Side-chain replacements in a minibinder against a DjlA domain protein

The target is Co-chaperone DjlA N-terminal domain-containing protein.

Target sequence: MALWDRIKESAQAMQSQLEAKKNDLKSGAFRDASMAMCALVAAADGNIDPEERRKVAQLIATNEVLQNFPADDLRARFEANCDKLTADFDFGKVSILQEVAKAKKKPAEARAVIQIGIVIGGADGDFDKDEQAVVREACYTLGLPPHEFDL

Starting binder sequence: SEREEIREYLKNLSPSRLNLYAYVASRMVDVEKFKEKFKEYRRYMREGKNKEAVEALIDIILAQ

Computed backbone of the complex, before any changes:
């Protein structure tokens, strides 16, 4: 199978899952968990540099599921999560993982949160081991096996 | 041509969907070999130059 056919098949499967559940992805729990996931990935190497913040701003502006929520509200929540991680990464990380856990009750929300983390960390070819590790940790927090997402 | 086929498919995707294809590609290619092309892709996407971003992604797909 040609590389393009493999890429298309995989991307279509992921997109189909998100689109089938888009109308169910409007809860405050999903909103909070998604912005927590973004903060974890942005801070995965111990710093939150301007490029990581721009990646999240671009996702908020363009992601079809996140457009269910006001963009300014999402950005404010993302920045509040980043502030906790910057103030004390170890204690902040516990708090941010509790925000991620809000999506655990609904499997569709939990999977969508992980897919958001993958999109943030991976779209530019720089999905490094630190970013993969925090998304894998979020999988465990949400009760999802990391191998389901090639993690 | 395969390039024109891929371009036709990718050219009308939303930025979010295009990024998904870039992510999947990054899992299937030698990322270190294409490091600079992925950086070009990211820059074009930040600048809203979706046509140029599509071409950069096609270069990655077809060079493998």
């Amino acid at each position: 199978m040609a590389l393009w056919d493999r890429i298309k098949e995989s991307a279509q499967a992921m997109q189909s899952q998100l689109e089938a559940k888009k109308n169910d992805l409007k809860s405050g729990a999903f909103r909070d968990a998604s912005m927590a996931m973004c903060a974890l990935v942005a801070a995965a190497d111990g710093n939150i540099d301007p490029e990581e913040r721009r990646k999240v701003a671009q996702l908020i502006a363009t992601n079809e599921v996140l457009q269910n929520f006001p963009a300014d509200d999402l950005r404010a929540r993302f920045e509040a999560n980043c502030d906790k991680l910057t103030a004390d990464f170890d204690f902040g990380k516990v708090s941010i993982l509790q925000e991620v856990a809000k999506a655990k009750k609904k499997p569709a929300e939990a999977r969508a949160v992980i897919q958001i983390g993958i999109v943030i960390g991976g779209a530019d070819g720089d999905f490094d081991k630190d970013e993969q590790a925090v998304v894998r940790e979020a999988c465990y927090t949400l009760g999802l096996p990391p191998h389901e997402f090639d993690l | 041509s395969e390039r024109e086929e891929i371009r036709e498919y990718l050219k009308n995707l939303s930025p979010s969907r295009l990024n998904l294809y870039a992510y999947v590609a990054s899992r299937m290619v030698d990322v270190e070999k294409f490091k600079e092309k992925f950086k070009e892709y990211r820059r074009y996407m930040r600048e809203g130059k979706n046509k140029e971003a599509v071409e950069a992604l096609i270069d990655i797909i077809l060079a493998q």

All structures and all gains or losses in binding described here are computed predictions, untested by experiment.

The first variant combines S14N, R27K and R42E in the binder, and it scores above the starting design. In a loop, S14 has no steady contact, whereas N14 hydrogen-bonds to the backbone of target T62. On helix 2, K27 keeps the arginine's hydrogen bond to the backbone of target D150 and also packs against that residue. On helix 3, E42 trades a salt bridge with target D124 for a seemingly unfavorable pairing of like charges. This comparison cannot apportion the credit. All three replacements are carried forward in the incumbent, the best design so far.

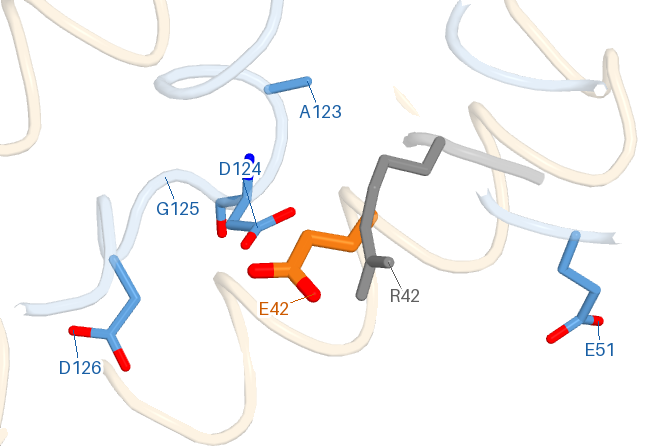
Binder R42E near target E51 and A123 to D126, with the old side chain gray, the new one orange and target residues blue. Throughout, dashed lines are the polar contacts of just the one model drawn; the text goes by what most predictions agree on, which may be fewer bonds.

With K39E, on binder helix 3, computed binding goes down. Neither side chain has a steady target contact, so the contacts do not explain the loss, although added negative charge may be unwelcome near an acidic surface. K39 stays.

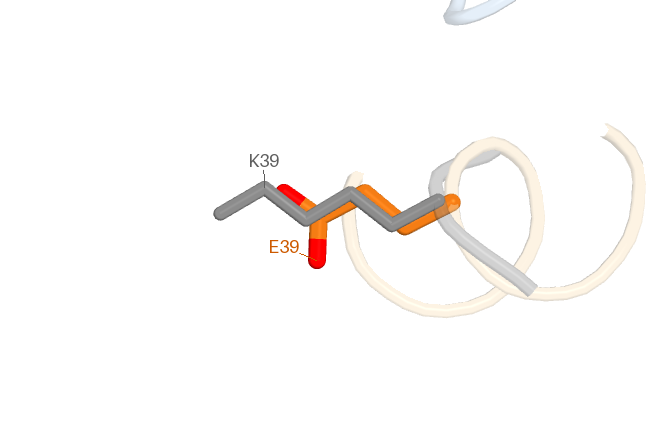
Binder K39E, with no target residue close enough to be drawn.

K27A, on binder helix 2, is predicted to be harmful. Alanine has neither the reach nor the side-chain donor to engage target D150, and losing that hydrogen bond and packing is the likely cost. The lysine is retained.

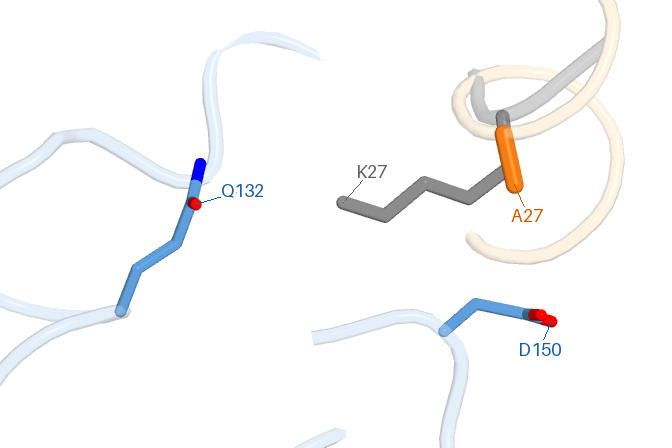
Binder K27A with target Q132 and D150.

The L20V variant scores below the incumbent. Binder L20, on helix 2, lies against target A11 and M14, while the shorter valine reaches only A11. This nonpolar patch appears to need the length of leucine, which is kept.

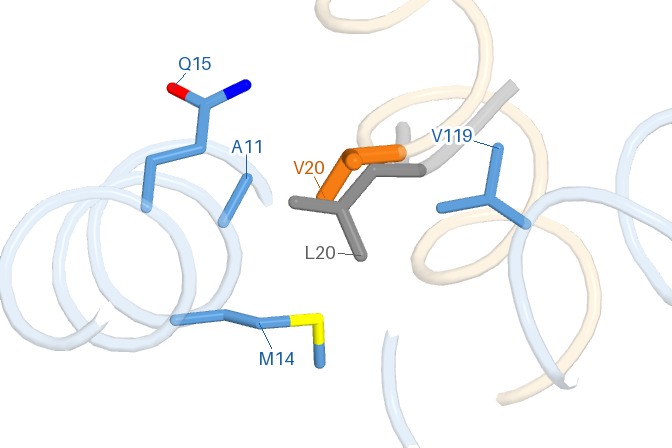
Binder L20V among target A11, M14, Q15 and V119.

Y41L, on binder helix 3, lowers computed binding and is dropped. The tyrosine only grazes target A123, and leucine makes no lasting contact. Elsewhere, binder N14 loses its hold on target T62, and binder E42 comes near the like-charged target E51. The ring may therefore matter for how the binder sits as a whole.

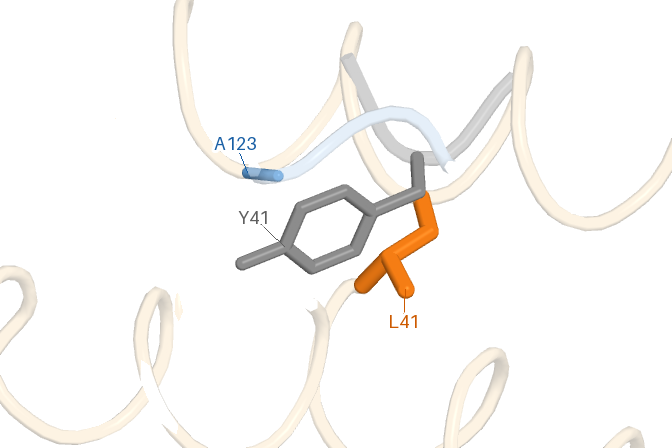
Binder Y41L beside target A123.

A25T, on binder helix 2, scores far below the incumbent. The alanine just brushes target I7, and the threonine variant yields no reliable model of the complex, so its contacts are unknown. A larger, beta-branched side chain may crowd this spot or strain the helix. A25 remains.

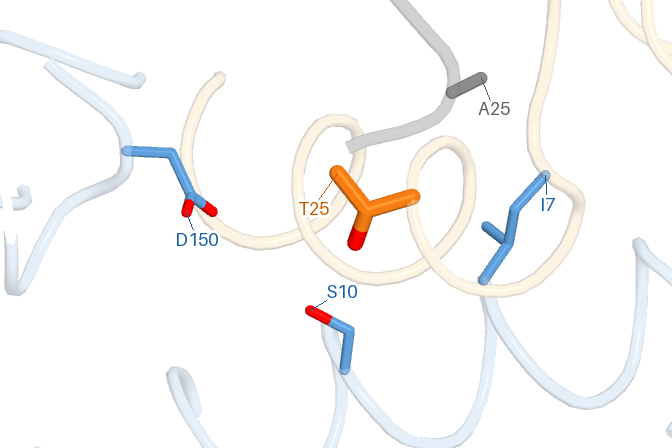
Binder A25T, laid onto the earlier design's pose, with target I7, S10 and D150.

N14S restores the binder's original loop residue, and computed binding goes down. Serine gives up both the packing against target T62 and the hydrogen bond to its backbone, presumably because it is shorter. A new contact between binder L20 and target Q15 does not compensate. This variant isolates one of the first three replacements and supports keeping N14 on its own merits.

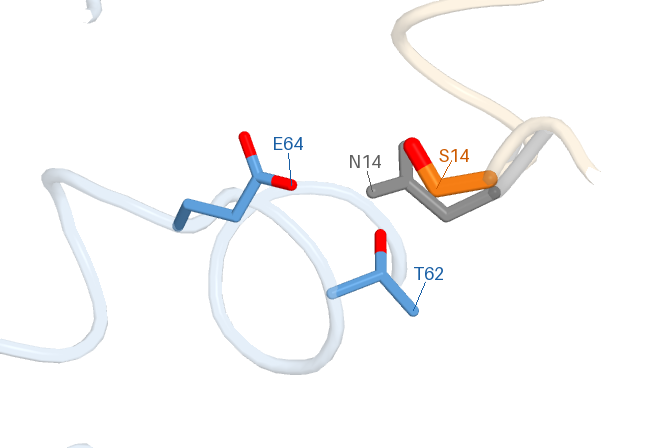
Binder N14S near target T62 and E64.

F38D, on binder helix 3, is predicted to be very harmful. Phenylalanine rests on target G125, where the absence of a side chain lets a ring approach the backbone. Aspartate hardly reaches target D124 and G125, and binder K27 also loses target D150. Removing a broad nonpolar surface and adding charge beside an acidic loop could both contribute. The incumbent stands.

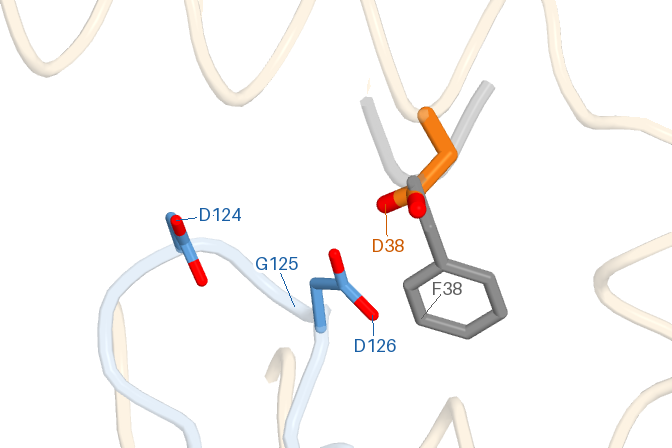
Binder F38D with target D124, G125 and D126.

L20V, Y21K and I61D together send computed binding far down. In the incumbent, helix 2 residues L20 and Y21 between them cover target W4, K8, A11 and M14, while binder I61, on helix 4, meets target W4 and I7. The variant cannot be placed on the target with confidence. Putting charges into a largely hydrophobic face is a plausible cause, but L20V is already unfavorable alone and the shares cannot be separated. None is kept.

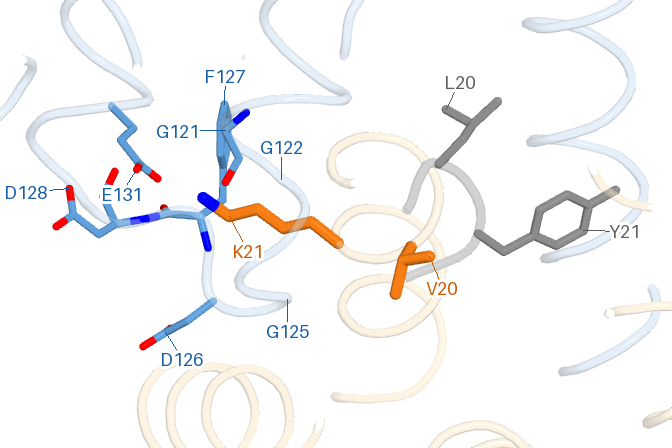
Binder Y21K and L20V, laid onto the earlier design's pose, with target residues including G121, G122, D126 and F127.

S16R, early in binder helix 2, scores far below the incumbent. Serine sits against target N63, whereas arginine forms a salt bridge with target E64. However, binder R17 loses its own bridge to that glutamate, and binder N14 leaves target T62. The long side chain seems to compete with its neighbors, and an added contact between binder L20 and target Q15 does not rescue it. S16 stays.

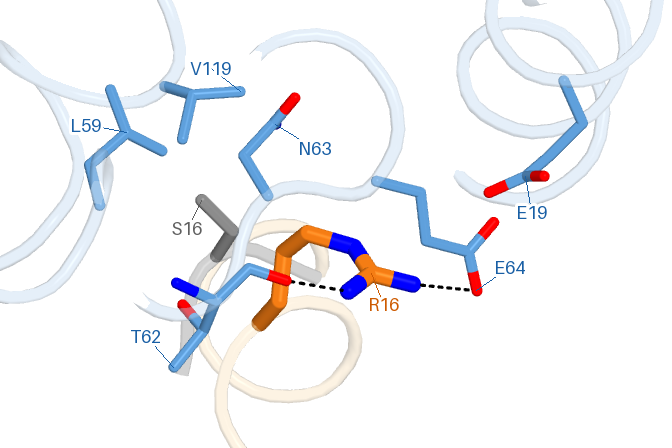
Binder S16R with target E19, L59, T62, N63, E64 and V119.

Computed binding falls with F38Y in the binder. The ring still lies on target G125, and binder L20 and A25 gain contacts with target Q15 and I7, respectively, but binder N14 separates from target T62. Accommodating the hydroxyl may shift the binder at the expense of that loop contact. Phenylalanine is retained.

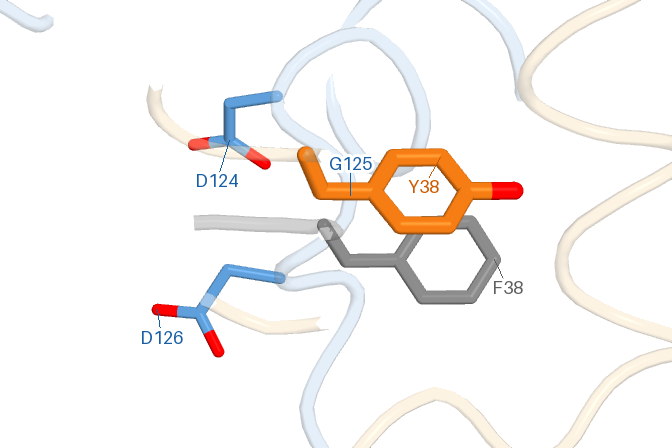
Binder F38Y with target D124, G125 and D126.

The combination of N19L, E42S and I61W is predicted to be harmful. Locally, each looks reasonable. Binder L19 adds target V119 to the existing contact with A123, binder S42 exchanges a like-charge pairing for a hydrogen bond to the backbone of target D124, and binder W61 still meets target W4 and I7. Yet binder N14 and K27 lose their hydrogen bonds to target T62 and D150, which may outweigh the local gains. No single replacement can be blamed, and all are discarded.

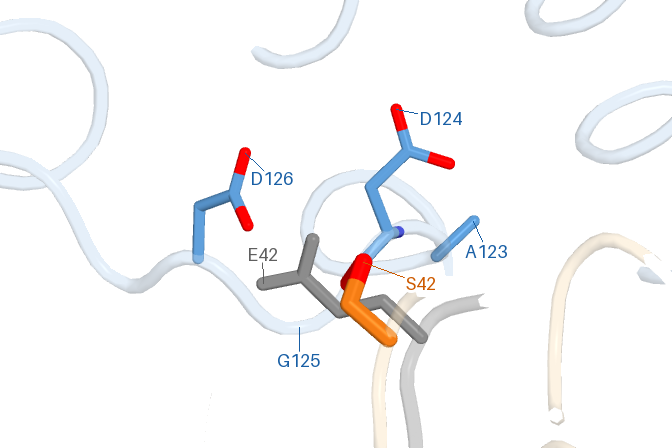
Binder E42S beside target A123 to D126.

With V54A, on binder helix 4, computed binding goes up sharply. Neither residue makes steady contact with the target, so the effect appears indirect. Binder N19 gains target L59, binder F38 moves from target G125 to A123, binder K27 loses its packing against target D150, and binder E42 nears the like-charged target E52. A smaller side chain may let the helices settle differently, though these mixed changes do not explain the size of the gain. This variant becomes the incumbent.

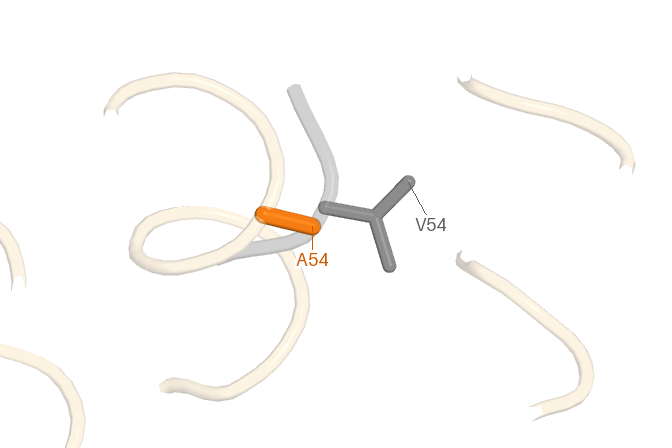
Binder V54A, with no target residue near enough to be drawn.

Y9F, on binder helix 1, scores below the new incumbent. The ring still lies against target W4 and K8, but without its hydroxyl it cannot hydrogen-bond to target Q12. That probably accounts for the loss, which comes even as binder F38 regains target G125. Y9 is kept.

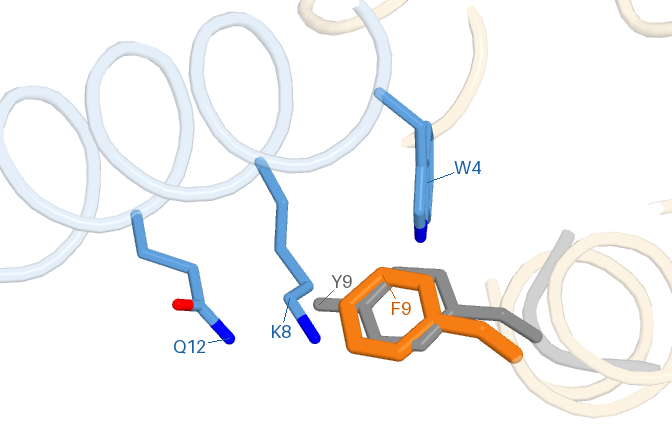
Binder Y9F with target W4, K8 and Q12.

At the binder's C-terminus, Q64Y is predicted to be strongly harmful. Both side chains touch target L3, so the local contacts offer no explanation. Farther away, binder F38 loses target A123, and binder E42 loses a salt bridge that it makes with target K55 in the incumbent. The bulky ring may disturb the overall fit, and Q64 remains.

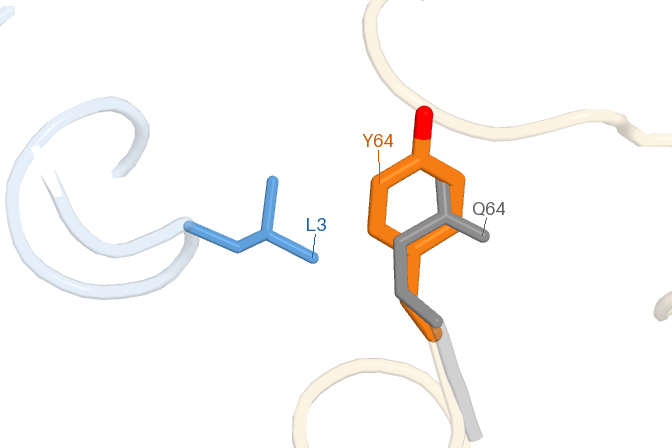
Binder Q64Y beside target L3.

I58V, on binder helix 4, is predicted to be helpful. Neither isoleucine nor valine has a steady target partner, but binder M45 now packs against target K55. As with V54A, trimming a side chain may adjust how the binder presents its other helices. V58 joins the incumbent.

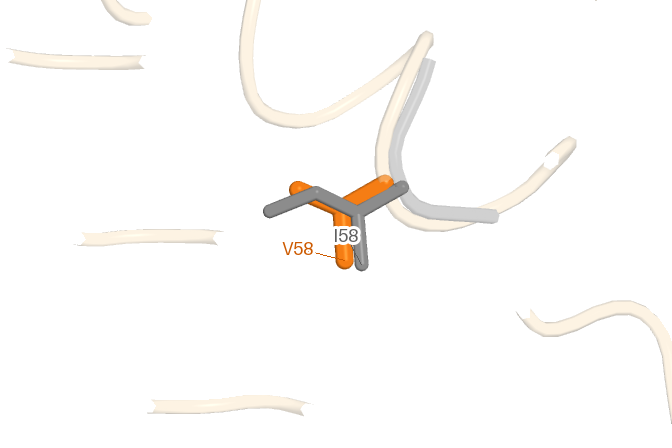
Binder I58V, with no target residue within drawing range.

N19M, on binder helix 2, brings computed binding down steeply. In the incumbent, asparagine touches target L59 and hydrogen-bonds to the backbone of target V119 and I120. Methionine lies against target K55 and V119 but has no amide to make those bonds, and binder M45 loses target K55. Although binder E42 no longer sits near target E52, nonpolar bulk seems a poor substitute for the backbone bonds. N19 stays.

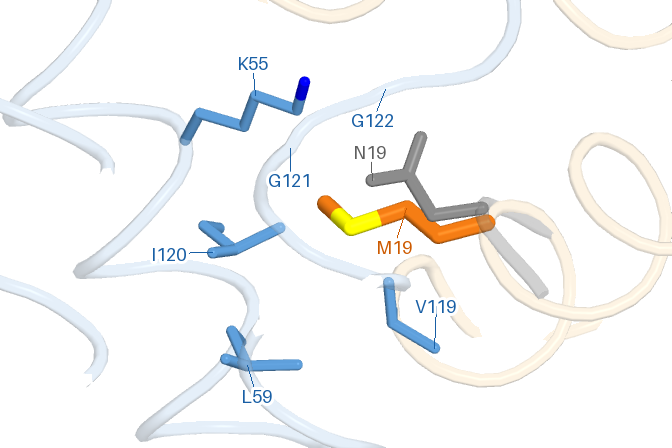
Binder N19M with target K55, L59 and V119 to G122.

The best design overall carries S14N, R27K, R42E, V54A and I58V. It scores far above the start, and its interface is predicted with confidence.

Final binder sequence: SEREEIREYLKNLNPSRLNLYAYVASKMVDVEKFKEKFKEYERYMREGKNKEAAEALVDIILAQ

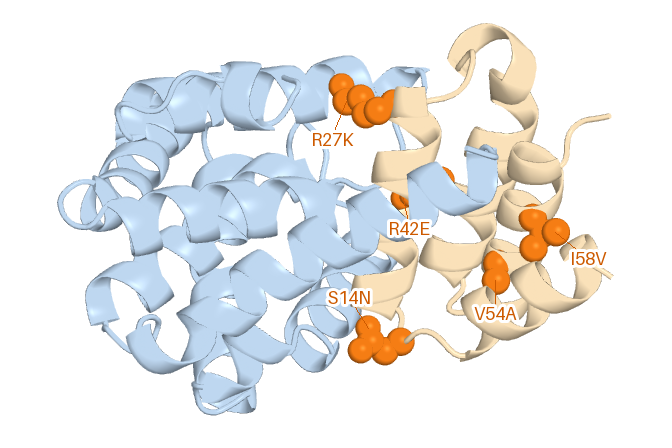
The whole final complex, with the target pale blue, the binder pale orange and side chains that differ from the start as orange spheres.

Against this target, the predictions favor a hydrophobic face over target L3, W4, I7, A11 and M14. Binder I6, Y9, L10, L20, Y21, Y23, V24, M28 and I61 supply it, although most were never varied alone. Within that face, position 20 does better with leucine's reach than with valine, and position 9 with a tyrosine hydroxyl for target Q12.

Around it, the predictions favor polar side chains that bond to the target's backbone: binder N14 to target T62, binder N19 to target V119 and I120, and binder K27 to target D150. A small serine at binder position 16 leaves neighboring R17 paired with target E19 and E64. On binder helix 3, phenylalanine is preferred at 38, tyrosine at 41 and lysine at 39, while R46 is modelled pairing with the acidic target residues D49, E51 and E52. Away from direct contact, the smaller A54 and V58 are favored on binder helix 4.

The predictions argue against charges in the hydrophobic face, acidic residues at binder positions 38 and 39, and the bulkier replacements tried at 16, 19, 25 and 64. They also favor judging a replacement across the whole interface, because a new local contact often comes with the loss of a hydrogen bond elsewhere.